# Designing a minibinder for a Marinobacterium acetyltransferase

The target is a GNAT family acetyltransferase from Marinobacterium.

Target sequence: MAQGKGDIRVRPAHFADADRIADIFFDSVHGIDPDIYSRAEQLAWAPAPVDYDYWRRAIPLHETFVACIDRRVVGFIGLEPEGYIDWLYTQNYHQGQGVASALYGHLENLARERGLALLSVSASDVARPFFERRGFRVLSANQVERQGVSLRNWQMQKPLTA

Starting binder, 72 residues: MRFEGLSEDEEIGLLIRILKFDANYLEWLYNDYQENPGDPEYPEDFAKNSKEIAKAFRELAEKLEKLLEKRR

In silico complex, binder last:
Amino acid sequence: MAQGKGDIRVRPAHFADADRIADIFFDSVHGIDPDIYSRAEQLAWAPAPVDYDYWRRAIPLHETFVACIDRRVVGFIGLEPEGYIDWLYTQNYHQGQGVASALYGHLENLARERGLALLSVSASDVARPFFERRGFRVLSANQVERQGVSLRNWQMQKPLTA
Amino acid sequence: MRFEGLSEDEEIGLLIRILKFDANYLEWLYNDYQENPGDPEYPEDFAKNSKEIAKAFRELAEKLEKLLEKRR
């Protein structure tokens, strides 16, 4: 009868998840404190309107997993075969409230099972502390230009030493 | 990402990725259906058959991988 808040379940993404994933991406970026990333930077990162066609095409080309609470998708993570993490987004990106941890944990377990030597990511200023707490180290700063706006991210890696 | 202008080998590679993507979800769906019988959110007939469809998709992906190897 009484159960804690809904359990987080991780599963492979499906084509039907693409539009919800697109919304999570857009809302997550546009929910960042504008003192960290200005509105111009947020729009350059996640342009309006939501690009549903991009996500419909992108999801099957990456190994994507979603996190669900009460069957509603609340976050996603993507992995390239070589160990690069393409994306990690949750509806509440700053909370560290178990959604991002469940997604990352699933992905790390999979990477270790496959014998990957290394995970890597290009993390925003917002995402960097999450990855540092999980054993990633910063290798360098990087600037990416999108729509004429320069966005900083951090090249980070974590050895898996399987 | 645009699919136009892809070489034939790139198109085959894309199809392999899509088949594996669908197979992963269908395998999960079958297992979740087995663990949650009678859930009204599941399309029963589809979920019951999803394991067989996933197997077919993986077998096709393997055949396409072998085709790419022969084309080298």

All structures and binding outcomes here are predictions from a modeled interface, not measurements.

## Round 1: W28Y and E41Q

Should I prioritize the binder replacements W28Y and E41Q?

Result: No particular reason; predicted binding is about the same. In the binder's first helix, Y28 rests against target R11 and P12 as tryptophan does, and loop residue Q41 still meets target R71. The pose shifts, trading contacts elsewhere. The starting design remains the parent sequence.

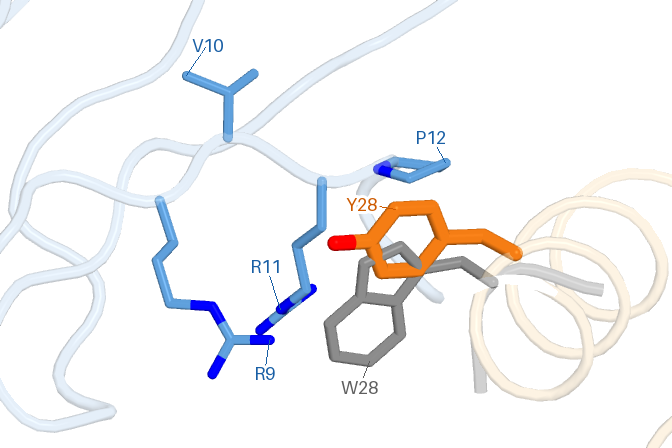
W28Y near target R11 and P12, with the old side chain gray, the new one orange and target residues blue. Only one of the repeated predictions is pictured each time, with dashes for its possible hydrogen bonds; the text counts only contacts that most of the models share.

## Round 2: F21W and N24E

Are F21W and N24E worth making together?

Result: Probably not; binding is predicted to fall sharply. In the parent's first helix, F21 nestles among target A13, H14, F15, I59 and P60, while N24 touches target P12. The variant has no reliable bound arrangement, and this pair alone cannot separate the effects of added bulk and added charge.

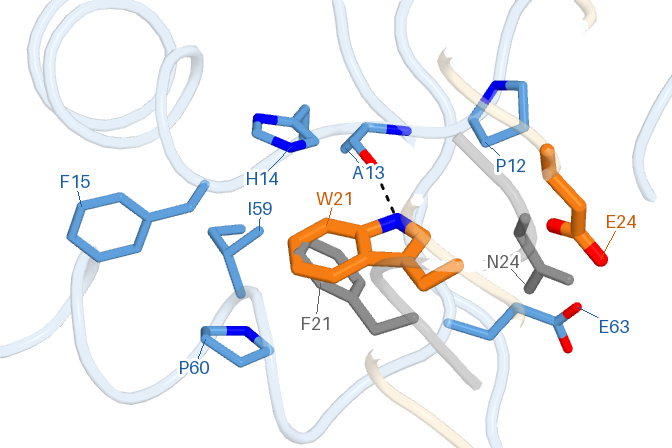
F21W and N24E near target P12, F15 and I59.

## Round 3: F21Y

Where does F21Y stand relative to the parent sequence?

Result: Far behind in predicted binding. Tyrosine adds only a hydroxyl, yet no dependable complex emerges. The largely nonpolar pocket around binder position 21 may lack room or a hydrogen-bond partner for it.

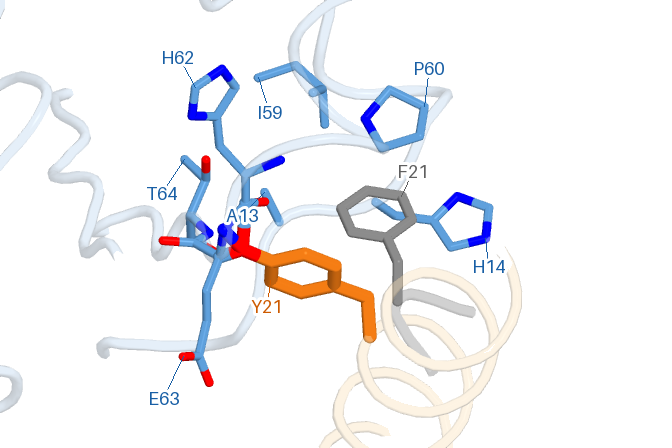
F21Y near target A13, I59 and P60.

## Round 4: F21W

Imagine a binder that differs from the parent only by F21W. How does its affinity compare?

Result: Its predicted affinity is much lower. The binder's placement becomes uncertain even without N24E, so tryptophan is enough to explain round 2. Its double ring is probably too large for the pocket.

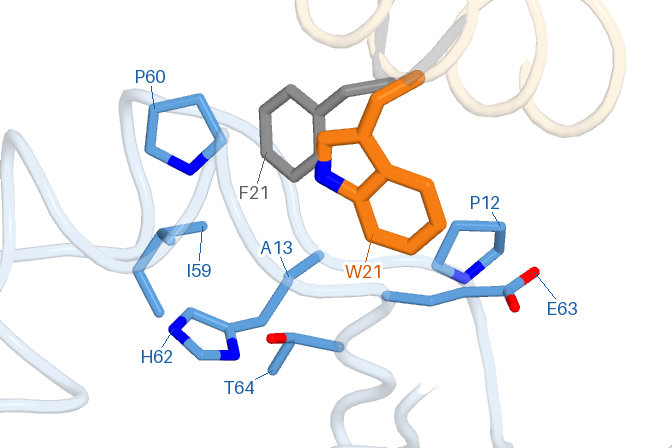
F21W near target A13, I59 and P60.

## Round 5: F21P

How does binding shift, if at all, with F21P?

Result: It shifts far downward in the prediction, with no convincing bound structure. Proline is too short to reach across the pocket as F21 does, and it may also kink the binder's main contact helix.

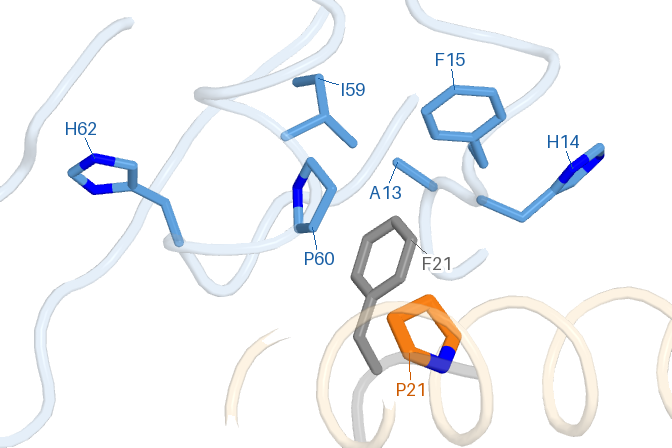
F21P near target H14, F15 and I59.

## Round 6: F21Y and E41L

Does F21Y with E41L deserve priority?

Result: No; predicted binding falls steeply. E41L puts a nonpolar side chain in the binder loop facing target R71, but the complex is too uncertain to interpret. F21Y alone causes a large drop, so this says little about leucine.

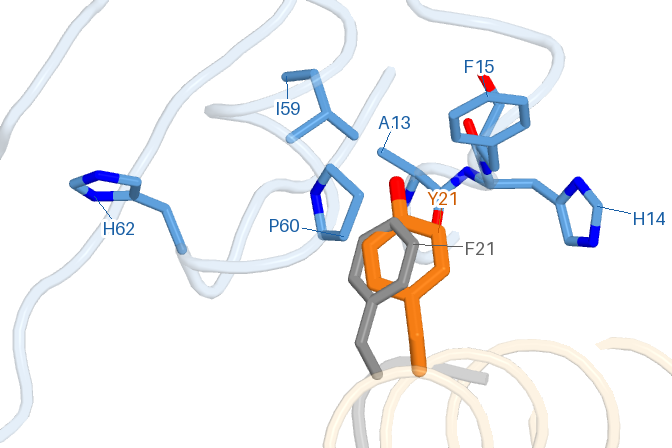
F21Y near target A13, F15 and P60.

## Round 7: F21W and D39L

Is it worth pairing F21W with D39L?

Result: Probably not; a large loss of binding is predicted. Leucine cannot form the salt bridge that binder loop residue D39 makes with target R71. However, the binder fails to settle on the target with F21W alone too, so that bridge's value stays unknown. The starting design is still the parent.

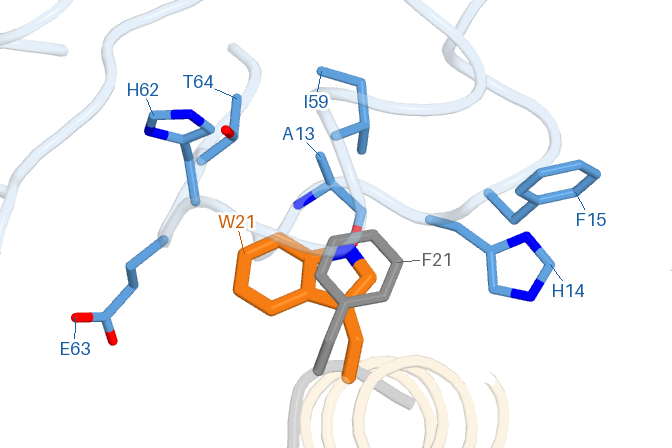
F21W near target H14, F15 and I59.

## Round 8: K51P

How does K51P rank against the parent sequence?

Result: Ahead in predicted binding. Position 51, in the binder's second helix, makes no lasting target contact with either residue. Elsewhere, binder I18 gains contact with target P60, and binder D22 hydrogen-bonds to the backbone of target F15. Binder R17 loses its hydrogen bond to target L61, and binder N24 leaves target P12.

Proline may reshape the second helix and reseat the first, but the same contact changes accompany no gain in round 1, so they do not explain this one. K51P is carried forward.

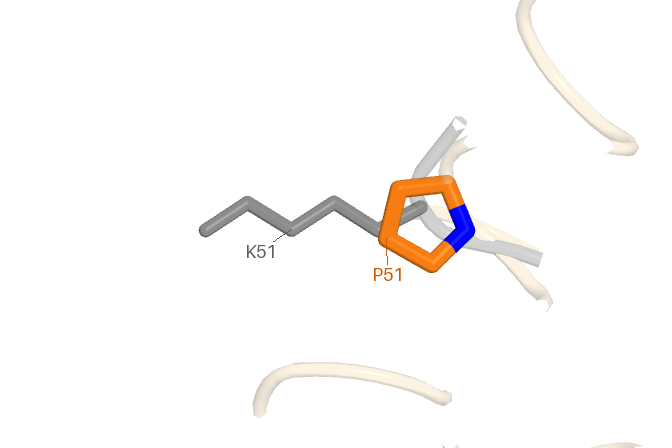
K51P, with no target residue close enough to be drawn.

## Round 9: F21M

Suppose the only change to the parent is F21M. What happens to affinity?

Result: Predicted affinity is higher. M21 keeps the contacts with target A13, H14, F15, I59 and P60, giving up only target T64, while binder L14 gains contact with target P60. Methionine is nonpolar, slender and flexible, so it plausibly fills a pocket that larger rings crowd and proline leaves empty. F21M joins the parent sequence.

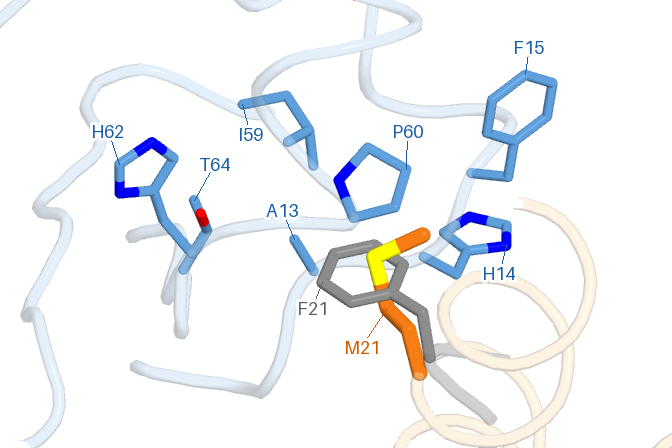
F21M near target A13, H14, F15, I59 and P60.

## Round 10: E41D

Does E41D move binding either way?

Result: No appreciable shift is predicted. The shorter acid keeps the binder loop against target R71 and adds a salt bridge to it. Water may compete with this charge pair, leaving little net benefit. The parent keeps E41.

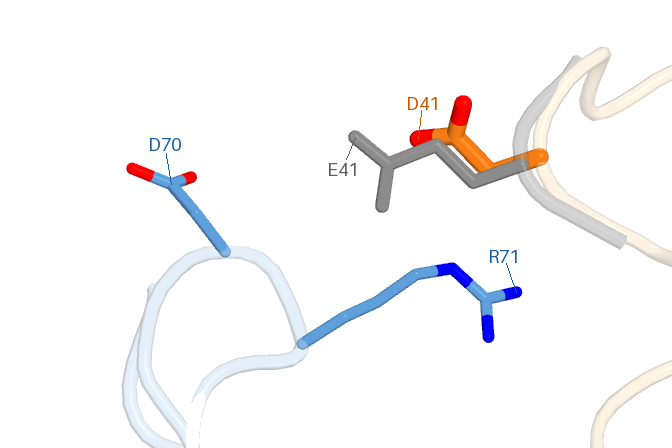
E41D near target D70 and R71.

## Round 11: Y25F and E41M

Should Y25F with E41M be a priority?

Result: Not particularly; predicted binding is roughly unchanged. In the binder's first helix, F25 lies against target R11 and H14 just as tyrosine does, and M41 still touches target R71. Unless the two effects cancel, neither the hydroxyl at 25 nor the charge at 41 matters much in this parent. Neither replacement is kept.

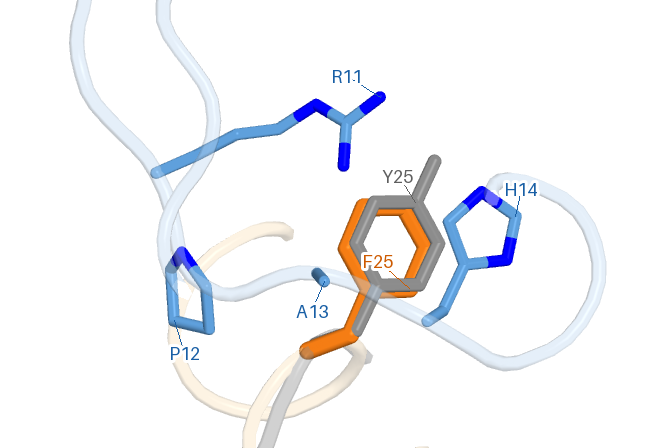
Y25F near target R11 and H14.

## Round 12: D22Y

What about D22Y: is it worth making?

Result: Probably not; binding is predicted to fall. D22, beside M21 in the binder's first helix, touches target H14 and hydrogen-bonds to the backbone of target F15. Y22 touches both residues but bonds to the backbone of target A16 instead, while binder D39 gains a salt bridge to target R9. These new contacts apparently do not make up for losing the compact aspartate's bond.

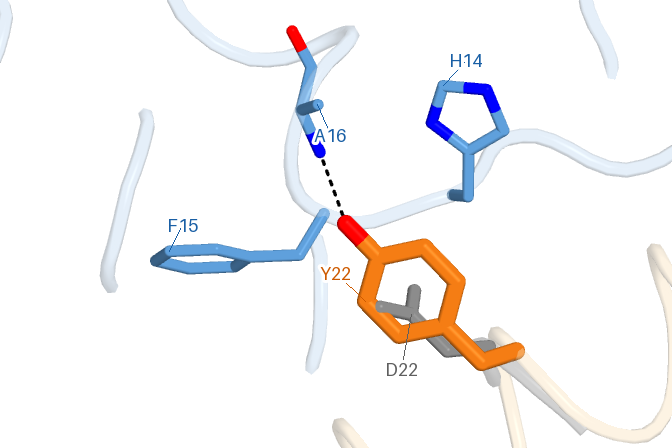
D22Y near target H14, F15 and A16.

## Round 13: D22I

Where does D22I fall relative to the parent?

Result: Far behind in predicted binding. The model finds no trustworthy placement for this binder. Isoleucine's side chain cannot hydrogen-bond to the target backbone at all, which may be why it fares worse than tyrosine. D22 stays.

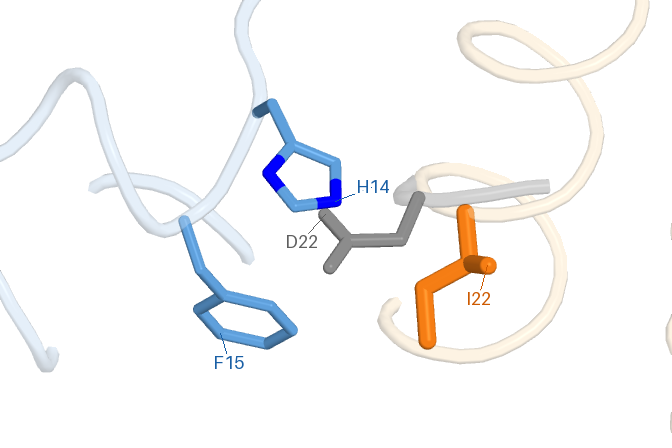
D22I near target H14 and F15.

## Round 14: F3W

Picture the parent with only F3W changed. How do the affinities compare?

Result: Predicted affinity is comparable. In the binder's opening loop, either ring lies against target R57, a common pairing of aromatic and arginine side chains. Binder M1 gains contact with target F15, without evident benefit. This site seems roomier than the pocket at 21, and the parent keeps F3.

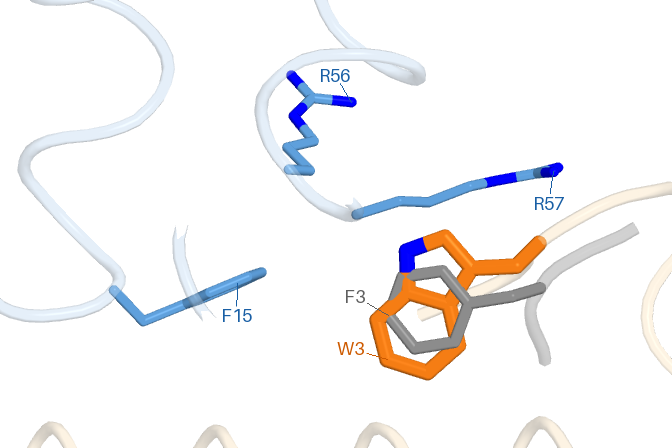
F3W near target F15, R56 and R57.

## Round 15: E4K and Y42A

Which way, if any, does binding move with E4K and Y42A?

Result: It moves upward in the prediction. Both are binder loop positions. E4 hydrogen-bonds through its backbone to target R57, whereas K4 only grazes it. Y42 brushes target R71, and A42 has no persistent contact.

The new contacts arise elsewhere: binder D39 forms a backbone hydrogen bond and a salt bridge with target R9, and the backbone of binder P40 bonds to target R71. Removing the tyrosine ring may let this loop settle closer, but neither replacement is tested alone, so neither can claim the gain. Both are carried forward.

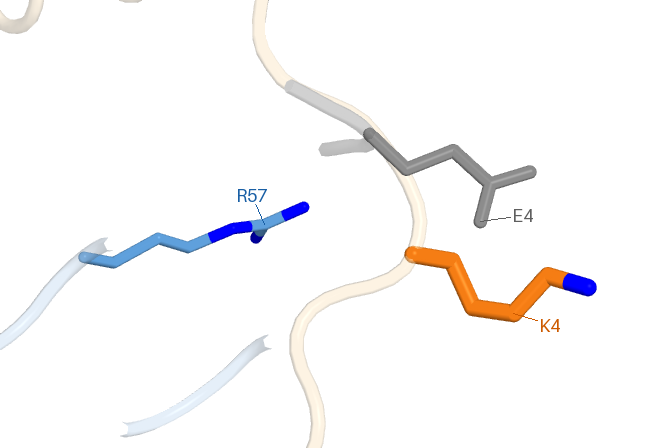
E4K near target R57.

## Round 16: N36I

Should I move N36I up the queue?

Result: No; predicted binding drops. Either residue at this binder loop position only skims target R9, but its neighbors rearrange. Target R9 loses its contact with binder W28, its hydrogen bond to the binder D39 backbone and its salt bridge with binder E41, which pairs with target R11 instead. Asparagine may support a loop shape that branched isoleucine disfavors. N36 stays.

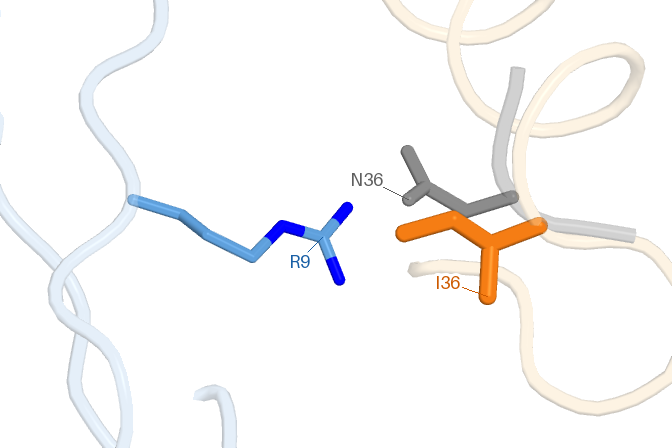
N36I near target R9.

## Round 17: M21F

Is M21F, which restores phenylalanine, worth making?

Result: Probably not; a large fall in binding is predicted. F21 touches the same pocket residues as M21, but binder L14 and R17 lose target P60, and binder D22 loses target H14. The rigid ring may hold the helix away from the surface, consistent with round 9. M21 stays.

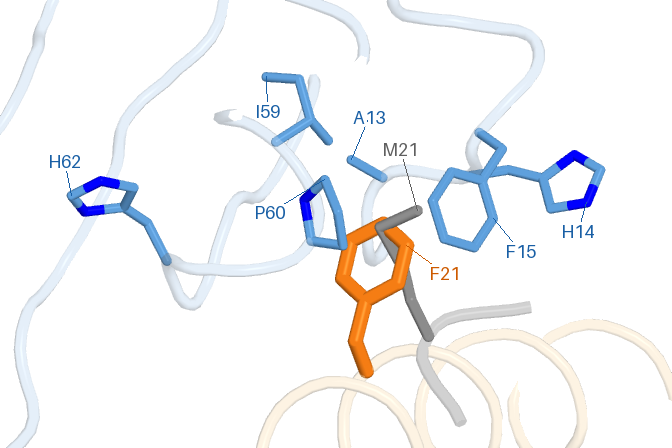
M21F near target H14, F15, I59 and P60.

## The best design

The best design carries E4K, F21M, Y42A and K51P. Its modeled interface is confident, and its predicted binding is far better than the starting design's.

Final sequence: MRFKGLSEDEEIGLLIRILKMDANYLEWLYNDYQENPGDPEAPEDFAKNSPEIAKAFRELAEKLEKLLEKRR

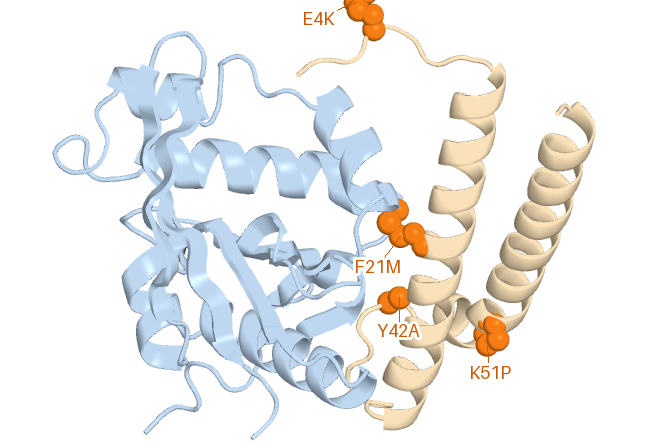
The final complex, with the target pale blue, the binder pale orange and side chains that differ from the start as orange spheres.

## What this target wants

The predictions favor a helix anchored by a slender, flexible, nonpolar side chain at binder position 21, among target A13, H14, F15, I59 and P60. Methionine outperforms phenylalanine, while tyrosine, tryptophan and proline are best avoided. Next door, they favor D22, bonded to the target F15 backbone, over tyrosine and especially isoleucine.

Binder L14, R17 and I18 cover target P60, though none is varied. Aromatics at binder positions 3, 25 and 28 lie against target arginines, and the ring swaps tried there appear tolerated.

Binder acids D32, D39 and E41 meet target R9, with D39 also bridging to target R71, although position 41 accepts other residues in earlier parents. The predictions favor asparagine over isoleucine at binder position 36, K4 and A42 as a pair, and P51 away from the interface. They do not reward extra contacts as such: fit at 21 and the hydrogen bond at 22 appear to matter more.